Designing a minibinder for a DUF2195 protein

The target is a DUF2195 domain-containing protein from Uliginosibacterium.

Target sequence: MPMPARSLIKTVTLALLLPGMAMAAPQLRLHNALAKCVSIEMTPPQSRHQQLILEADFRIKQATAACGCTSMRVAWHSELAGETLSQERFSLSGNTHKRLVLGATDRTQGLRELNLHFSCAAE

Starting binder sequence: MKKKLKKVGKALEKGDYKTAIKILKEMEFLDHMDLKDPKVAKLVLKHLKELAKTVKKAKKAKGGISDKAMFAILQQFVFSLNEAKEALQ

Here is the predicted structure of the unmutated complex.
């Protein structure tokens, strides 16, 4: 029961959504400066209330001091063509799930590349 | 940060884990630990006792611990604690 219904729904959704999603969704690119210490799993971005949002799971593979961090704080920022759209600093002391608000949907329209940068917080 | 590193080190040497937890929370080392959960609190205390042993040994062996070395020890403690918490589930 759980798997057959999802498979059928996914098949129909994929066939119906391909033309629309290709025209609407920005290309998200992750730049993880801490990739040796932190892995990031992300959902596709989605639009809600005129904001582009995704869910991210941050998993710590090793202490971020090994990647040059001098505190428990890390930072992300979203960027489009050199302009920062949104940013956040937070403490990463354990595996963490976060909802990231990447910027206003109208700023991310089209096929433009939206960059997500992840690093140690500034010293 | 430097003052808090020294204070947490002294608290650990004295076995004053209540003070150590307070300082570690101020440094954001325990942000993902729900200390109201008895299983989590017990786990944190177990790891604090091991951390205290590590700090005592390091101070004896080298006649002191630099702030950089203390931060690295504390971050490894947090990493190990996170791994142990994941194993509880």
């Amino acid at each position: 029961m759980p798997m057959p219904a999802r498979s059928l729904i996914k098949t129909v959704t994929l066939a119906l959504l391909l033309p629309g999603m290709a025209m609407a969704a920005p290309q998200l690119r992750l730049h993880n400066a801490l990739a040796k210490c932190v892995s990031i799993e992300m959902t596709p971005p989605q639009s809600r209330h005129q904001q582009l949002i995704l869910e991210a799971d941050f998993r710590i593979k090793q202490a971020t001091a090994a990647c040059g961090c001098t505190s428990m704080r890390v930072a992300w920022h979203s960027e489009l063509a050199g302009e920062t759209l949104s940013q956040e600093r937070f403490s990463l002391s354990g595996n963490t799930h976060k909802r990231l608000v990447l910027g206003a949907t109208d700023r991310t329209q089209g096929l433009r590349e939206l960059n997500l940068h992840f690093s140690c917080a500034a010293e | 940060m430097k003052k808090k590193l020294k204070k947490v080190g002294k608290a650990l040497e004295k076995g004053d884990y209540k003070t150590a937890i307070k300082i570690l929370k101020e440094m954001e080392f325990l942000d993902h630990m729900d200390l109201k959960d008895p299983k989590v609190a017990k786990l944190v205390l177990k790891h604090l006792k091991e951390l205290a042993k590590t700090v005592k040994k390091a101070k004896k062996a080298k006649g002191g611990i630099s702030d950089k070395a203390m931060f690295a020890i504390l971050q490894q403690f947090v990493f190990s604690l996170n791994e142990a918490k994941e194993a509880l589930q």

All structures and binding outcomes here are inferred by computation, not measured.

Q: What does F71S, in the binder's helix 4, do to the starting design?

A: It ranks far better and is carried forward. Binder F71 lay against target T70 and S71; the serine instead hydrogen-bonds to the T70 backbone. Binder Q75 gains contacts with target C69 and S71, although binder D31 loses its hydrogen bonds. The smaller side chain may let Q75 settle closer.

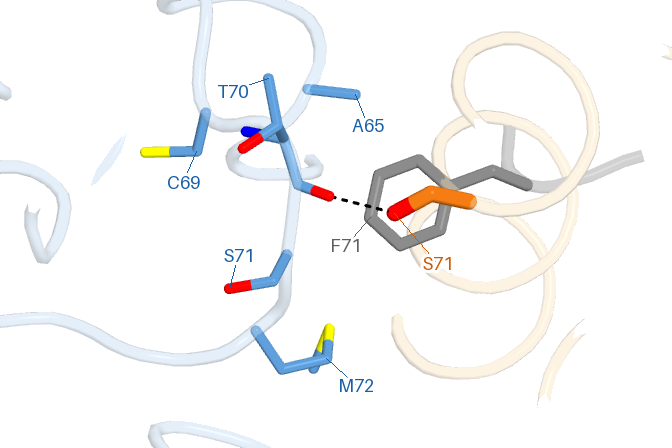
F71S beside target T70 and S71, with the old side chain gray, the new one orange and target residues blue. Each close-up shows one of several predicted models, with close polar atoms joined by dashes; only those that persist from model to model count as bonds in the text.

Q: How does F29I/H32E/Q75D/V78A, spanning a binder loop and helix 4, compare?

A: This mutant ranks far worse, with no reliable binding arrangement predicted. The replaced residues touched target M72, S93 and G94, and binder Q75 hydrogen-bonded to target T64, A65 and C69. Aspartate cannot donate hydrogen bonds as glutamine does, but any of the substitutions could be responsible.

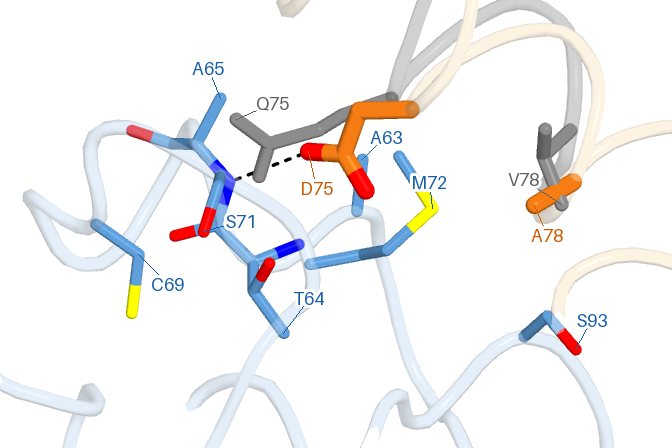
Q75D and V78A near target T64, A65, M72 and S93.

Q: What happens with S71F/Q75N/V78S/A87K, all in helix 4?

A: It ranks better and becomes the best design so far. The restored binder F71 now covers target A65 and C69 through M72. Binder N75 hydrogen-bonds to target T64 and A65, binder S78 trades valine's packing for a bond to the target S93 backbone, and binder D31 regains its bonds. Binder K87, like the alanine, makes no lasting contact. The shorter asparagine may leave room for the ring, though no substitution can be credited alone.

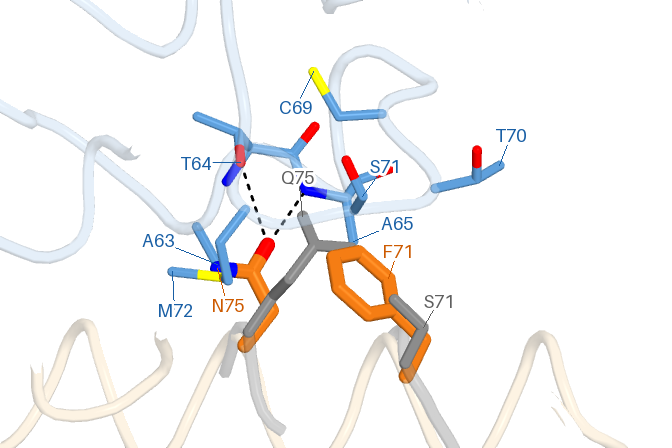
Q75N and S71F with target A63 to A65 and C69 to M72.

Q: With those substitutions kept, how does D31S/H32Q/N82L/E86R fare?

A: It ranks worse. In the binder loop, S31 bonds to target S93 but not S91, and Q32 only grazes S93. On helix 4, L82 cannot keep asparagine's hydrogen bonds to target N95, and R86 loses an already faint contact. Binder E28 also loses its salt bridge to target R73, so the cost may be spread over several polar contacts.

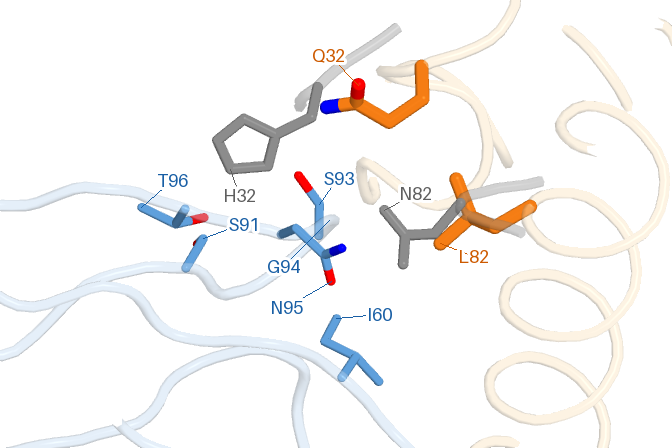
H32Q and N82L near target S93, G94 and N95.

Q: Where does the helix 4 mutant F71V/Q76S/F79L/N82M rank?

A: Far worse, and it cannot be placed dependably on the target. It removes the binder's F71 ring, the F79 ring that lay along target I60 to A63, and the N82 amide that bonded to target N95. Binder Q76 had little contact, so those other losses are likelier causes.

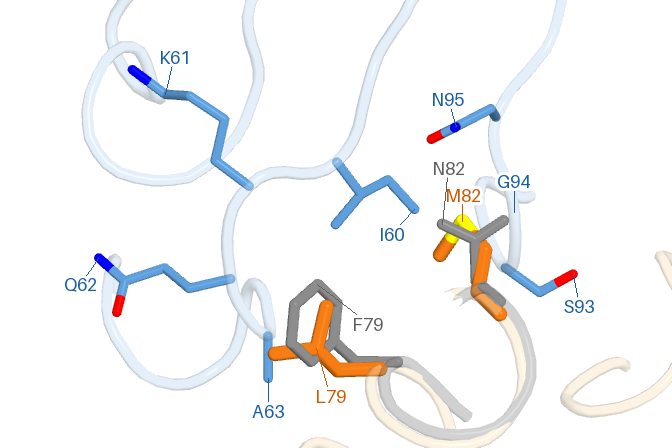
F79L and N82M, laid onto the earlier design's pose, near target I60 to A63 and N95.

Q: What is the effect of F71L alone?

A: The design ranks far worse. Of the target patch that phenylalanine covered, leucine reaches only T70, and binder N82 loses its bonds to target N95. Being hydrophobic appears insufficient here; a broad, flat ring probably fits this surface more fully.

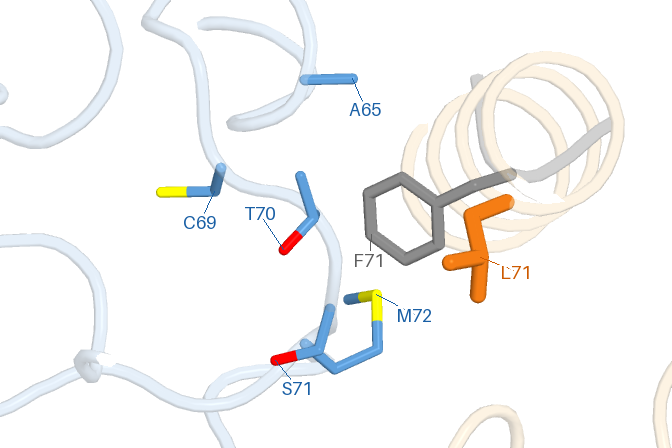
F71L with target A65 and C69 to M72.

Q: How does H32E, in the binder loop, do by itself?

A: It ranks far worse. Histidine rested against target S93 and G94, with a backbone hydrogen bond to S93, whereas glutamate holds no stable contact. Binder D31 and S78 lose their bonds too, suggesting that another negative charge beside D31 unsettles this region.

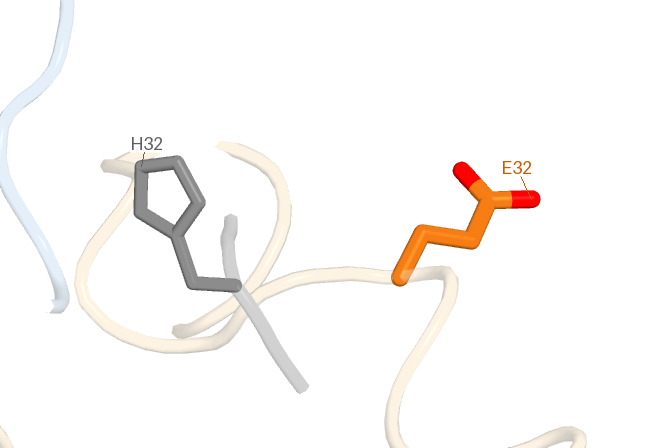
H32E, with the old binder laid onto the new pose and no target residue near enough to draw.

Q: What about M1Q, at the binder's N-terminus?

A: The ranking hardly moves, and M1 stays. Methionine skimmed target T70 and S71, while glutamine hydrogen-bonds to the T70 backbone. A bond from a presumably mobile chain end may be worth little.

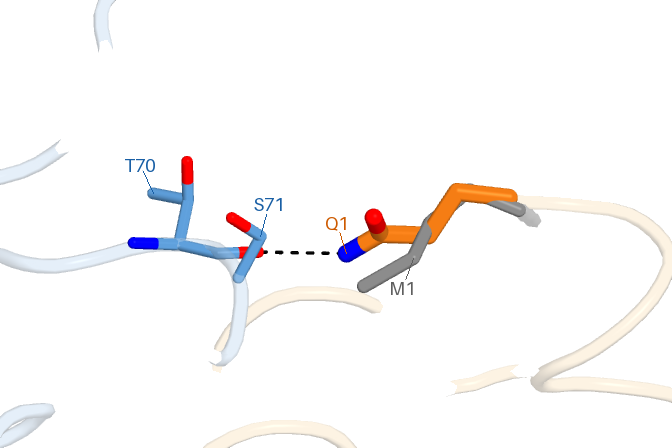
M1Q beside target T70 and S71.

Q: How does the loop substitution L30N compare?

A: This mutant ranks far worse. Both side chains only brush target S93, so direct contact does not explain it. However, binder D31 loses its bond to target S91, and binder H32 loses its bond to target S93 and its contact with G94. Leucine may help hold the loop in shape.

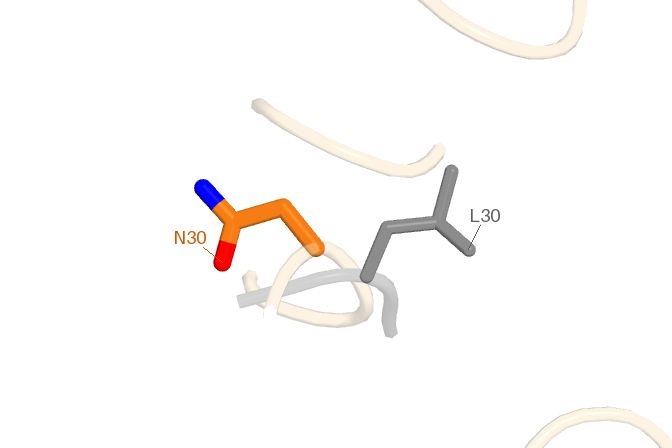
L30N, with no target residue near enough to draw.

Q: What does F71H do in helix 4?

A: It ranks worse. Histidine still lies against target T70 and S71 and adds a hydrogen bond to the C69 backbone, but no longer reaches A65 or M72. The new bond apparently does not repay the lost nonpolar coverage.

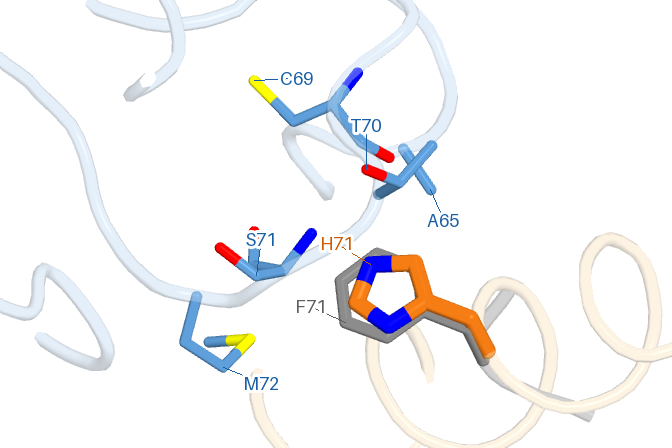
F71H with target A65 and C69 to M72.

Q: Farther along that helix, how does F79M fare?

A: Far worse than the best design so far. Methionine touches the same target stretch as phenylalanine, I60 to A63, and only binder D31's backbone bond to target S93 disappears. The contacts explain little, though a flexible chain may fit less snugly than a rigid ring.

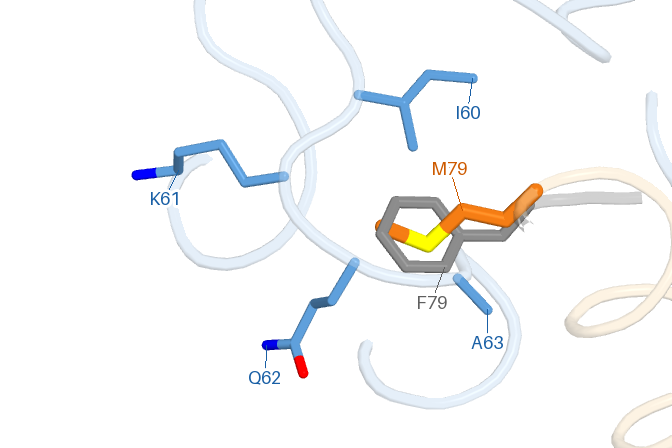
F79M beside target I60, K61, Q62 and A63.

Q: What follows from M27Q/F71E/A72L/N82D, in helices 2 and 4?

A: The mutant ranks far worse and yields no trustworthy model of the complex. Binder M27 and A72 had only marginal contacts. Negative charges replace both the F71 ring and the N82 amide that bonded to target N95, plausible costs that cannot be separated here.

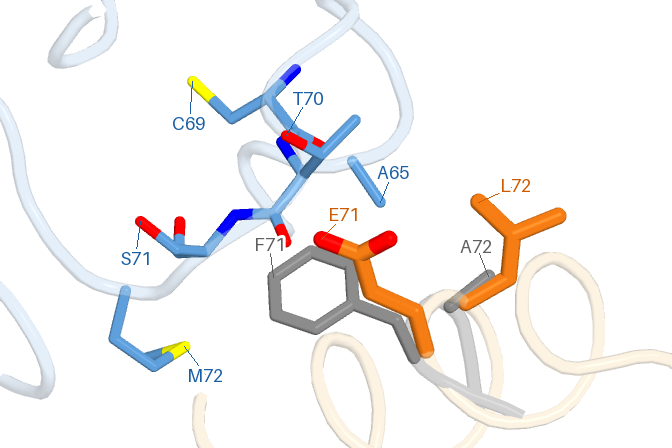
F71E and A72L, laid onto the earlier design's pose, near target A65 and C69 to M72.

Q: How does E86I, near the end of helix 4, rank?

A: About the same, so it is not kept. Glutamate was only just within reach of target R59 and N95, and isoleucine merely grazes N95. This position seems peripheral to the interface.

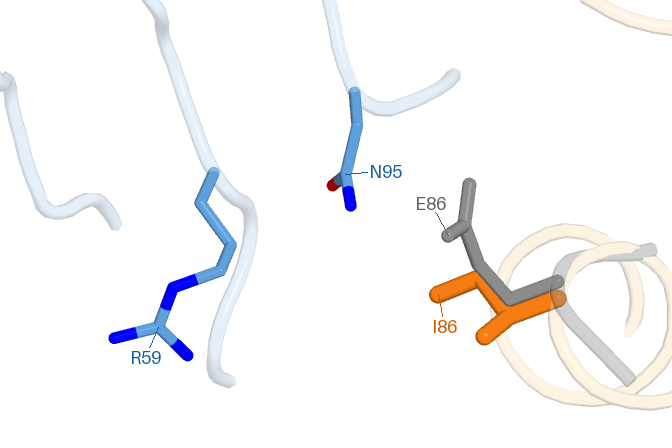
E86I near target R59 and N95.

Q: What happens with F71Y?

A: The design ranks worse. Tyrosine keeps contact with target A65, T70 and S71 and hydrogen-bonds to the target backbone at S71 and M72, but stops packing against C69 and M72. Binder N75 loses target M72, and binder S78 its bond to target S93. Accommodating the hydroxyl may shift the helix.

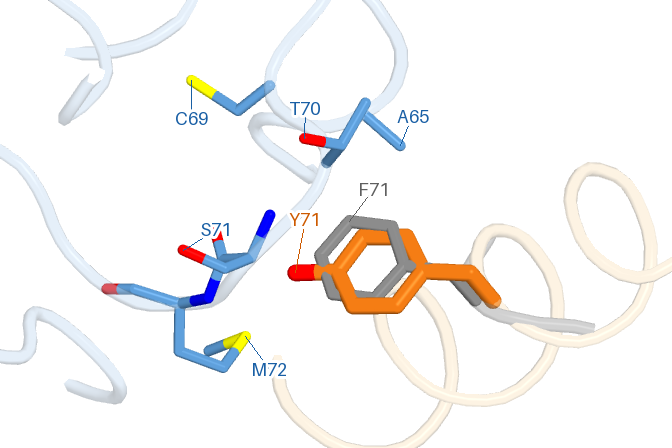
F71Y with target A65 and C69 to M72.

Q: What does E28K do in the binder loop?

A: It ranks far worse. Glutamate formed a salt bridge with target R73; lysine retains only the contact with target S91. Binder D31's hydrogen bonds also vanish, consistent with like charges pushing the loop out of position.

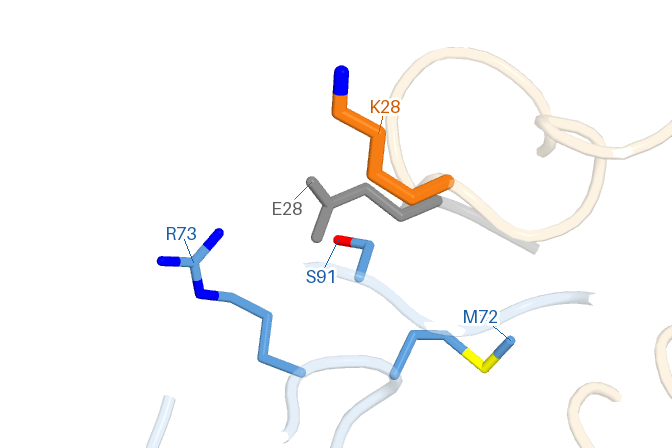
E28K near target M72, R73 and S91.

Q: How does E28W/F29M/F71K/E86K, across the loop and helix 4, compare?

A: Far worse, with its placement on the target uncertain. It removes both the acidic partner of target R73 and the binder's F71 ring, and alters the side chain at 29 that met target M72. Their individual shares are unknown.

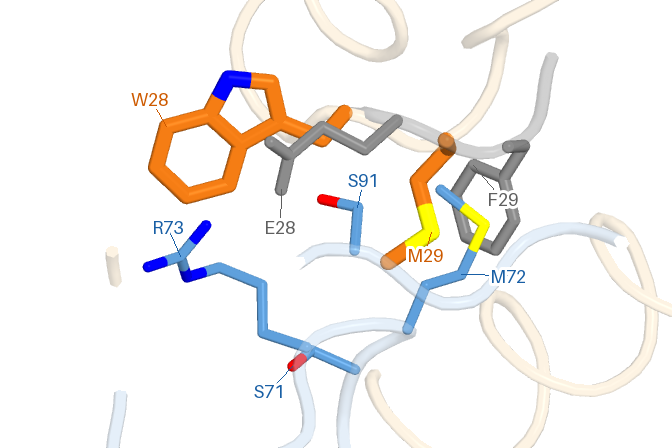
E28W and F29M near target S71, M72, R73 and S91.

Q: What is the effect of the loop substitution F29L?

A: The rank is essentially unchanged, and F29 stays. Leucine rests against target M72 as phenylalanine did, so a ring seems unnecessary here. Binder D31 and S78 lose bonds to target S93, and binder N75 loses target M72, without evident cost.

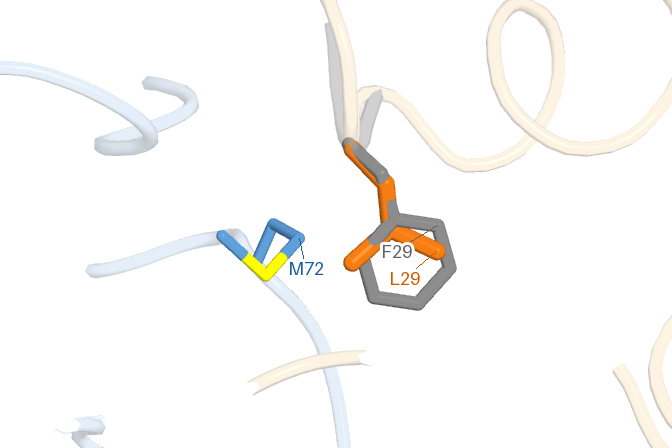
F29L beside target M72.

Q: How does N75R, in helix 4, fare?

A: It ranks far worse, and no convincing complex is predicted. Asparagine nestled among target A63, A65 and M72, hydrogen-bonding to T64 and the A65 backbone. Long, charged arginine is probably too bulky for that space.

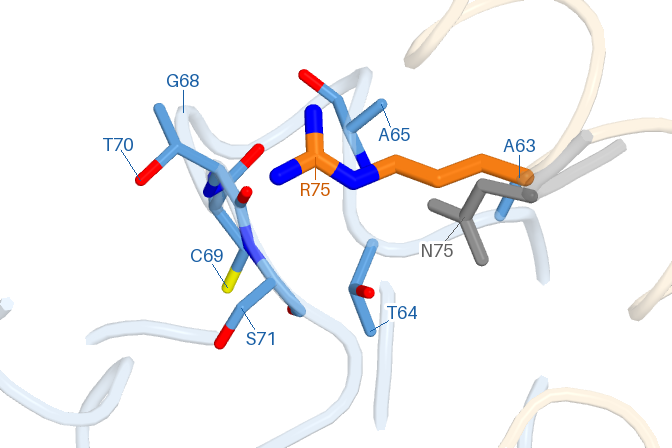
N75R, laid onto the earlier design's pose, near target A63 to A65 and G68 to S71.

The best design overall is Q75N/V78S/A87K relative to the start, with F71 restored. It ranks far better than the starting binder, and its interface is predicted with confidence.

Final binder sequence: MKKKLKKVGKALEKGDYKTAIKILKEMEFLDHMDLKDPKVAKLVLKHLKELAKTVKKAKKAKGGISDKAMFAILNQFSFSLNEAKEKLQ

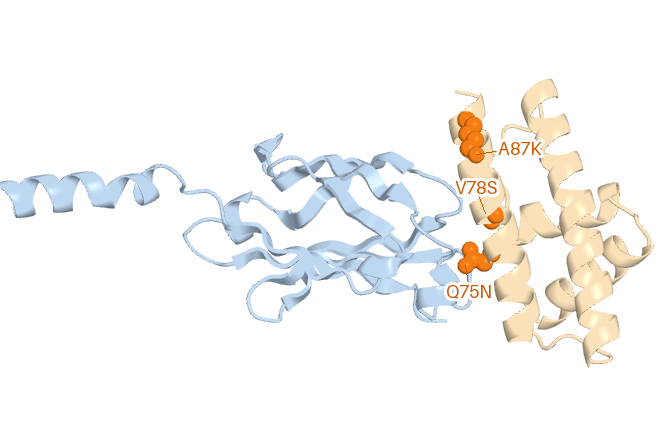
The whole final complex, with the target pale blue, the binder pale orange and side chains that differ from the start as orange spheres.

The predictions favor a binder helix that pairs aromatic packing with compact polar side chains. Binder F71 covers target A65 and C69 to M72, and binder F79 covers target I60 to A63. Binder N75 bonds to target T64 and A65, binder S78 to target S93, and binder N82 to target N95, though the last two are never tested alone. At position 71, phenylalanine outranks leucine, histidine and tyrosine in the final setting, yet serine outranks it in the starting one, so the preference seems to depend on neighboring residues.

In the binder loop, the predictions favor an acidic E28 facing target R73, phenylalanine or leucine at 29 against target M72, and binder L30, D31 and H32 kept beside target S91 to G94. Binder positions 1 and 86 appear tolerant. The changes predicted to hurt include a positive charge at 28, a polar residue at 30, an acid at 32, arginine at 75 and loss of the ring at 79.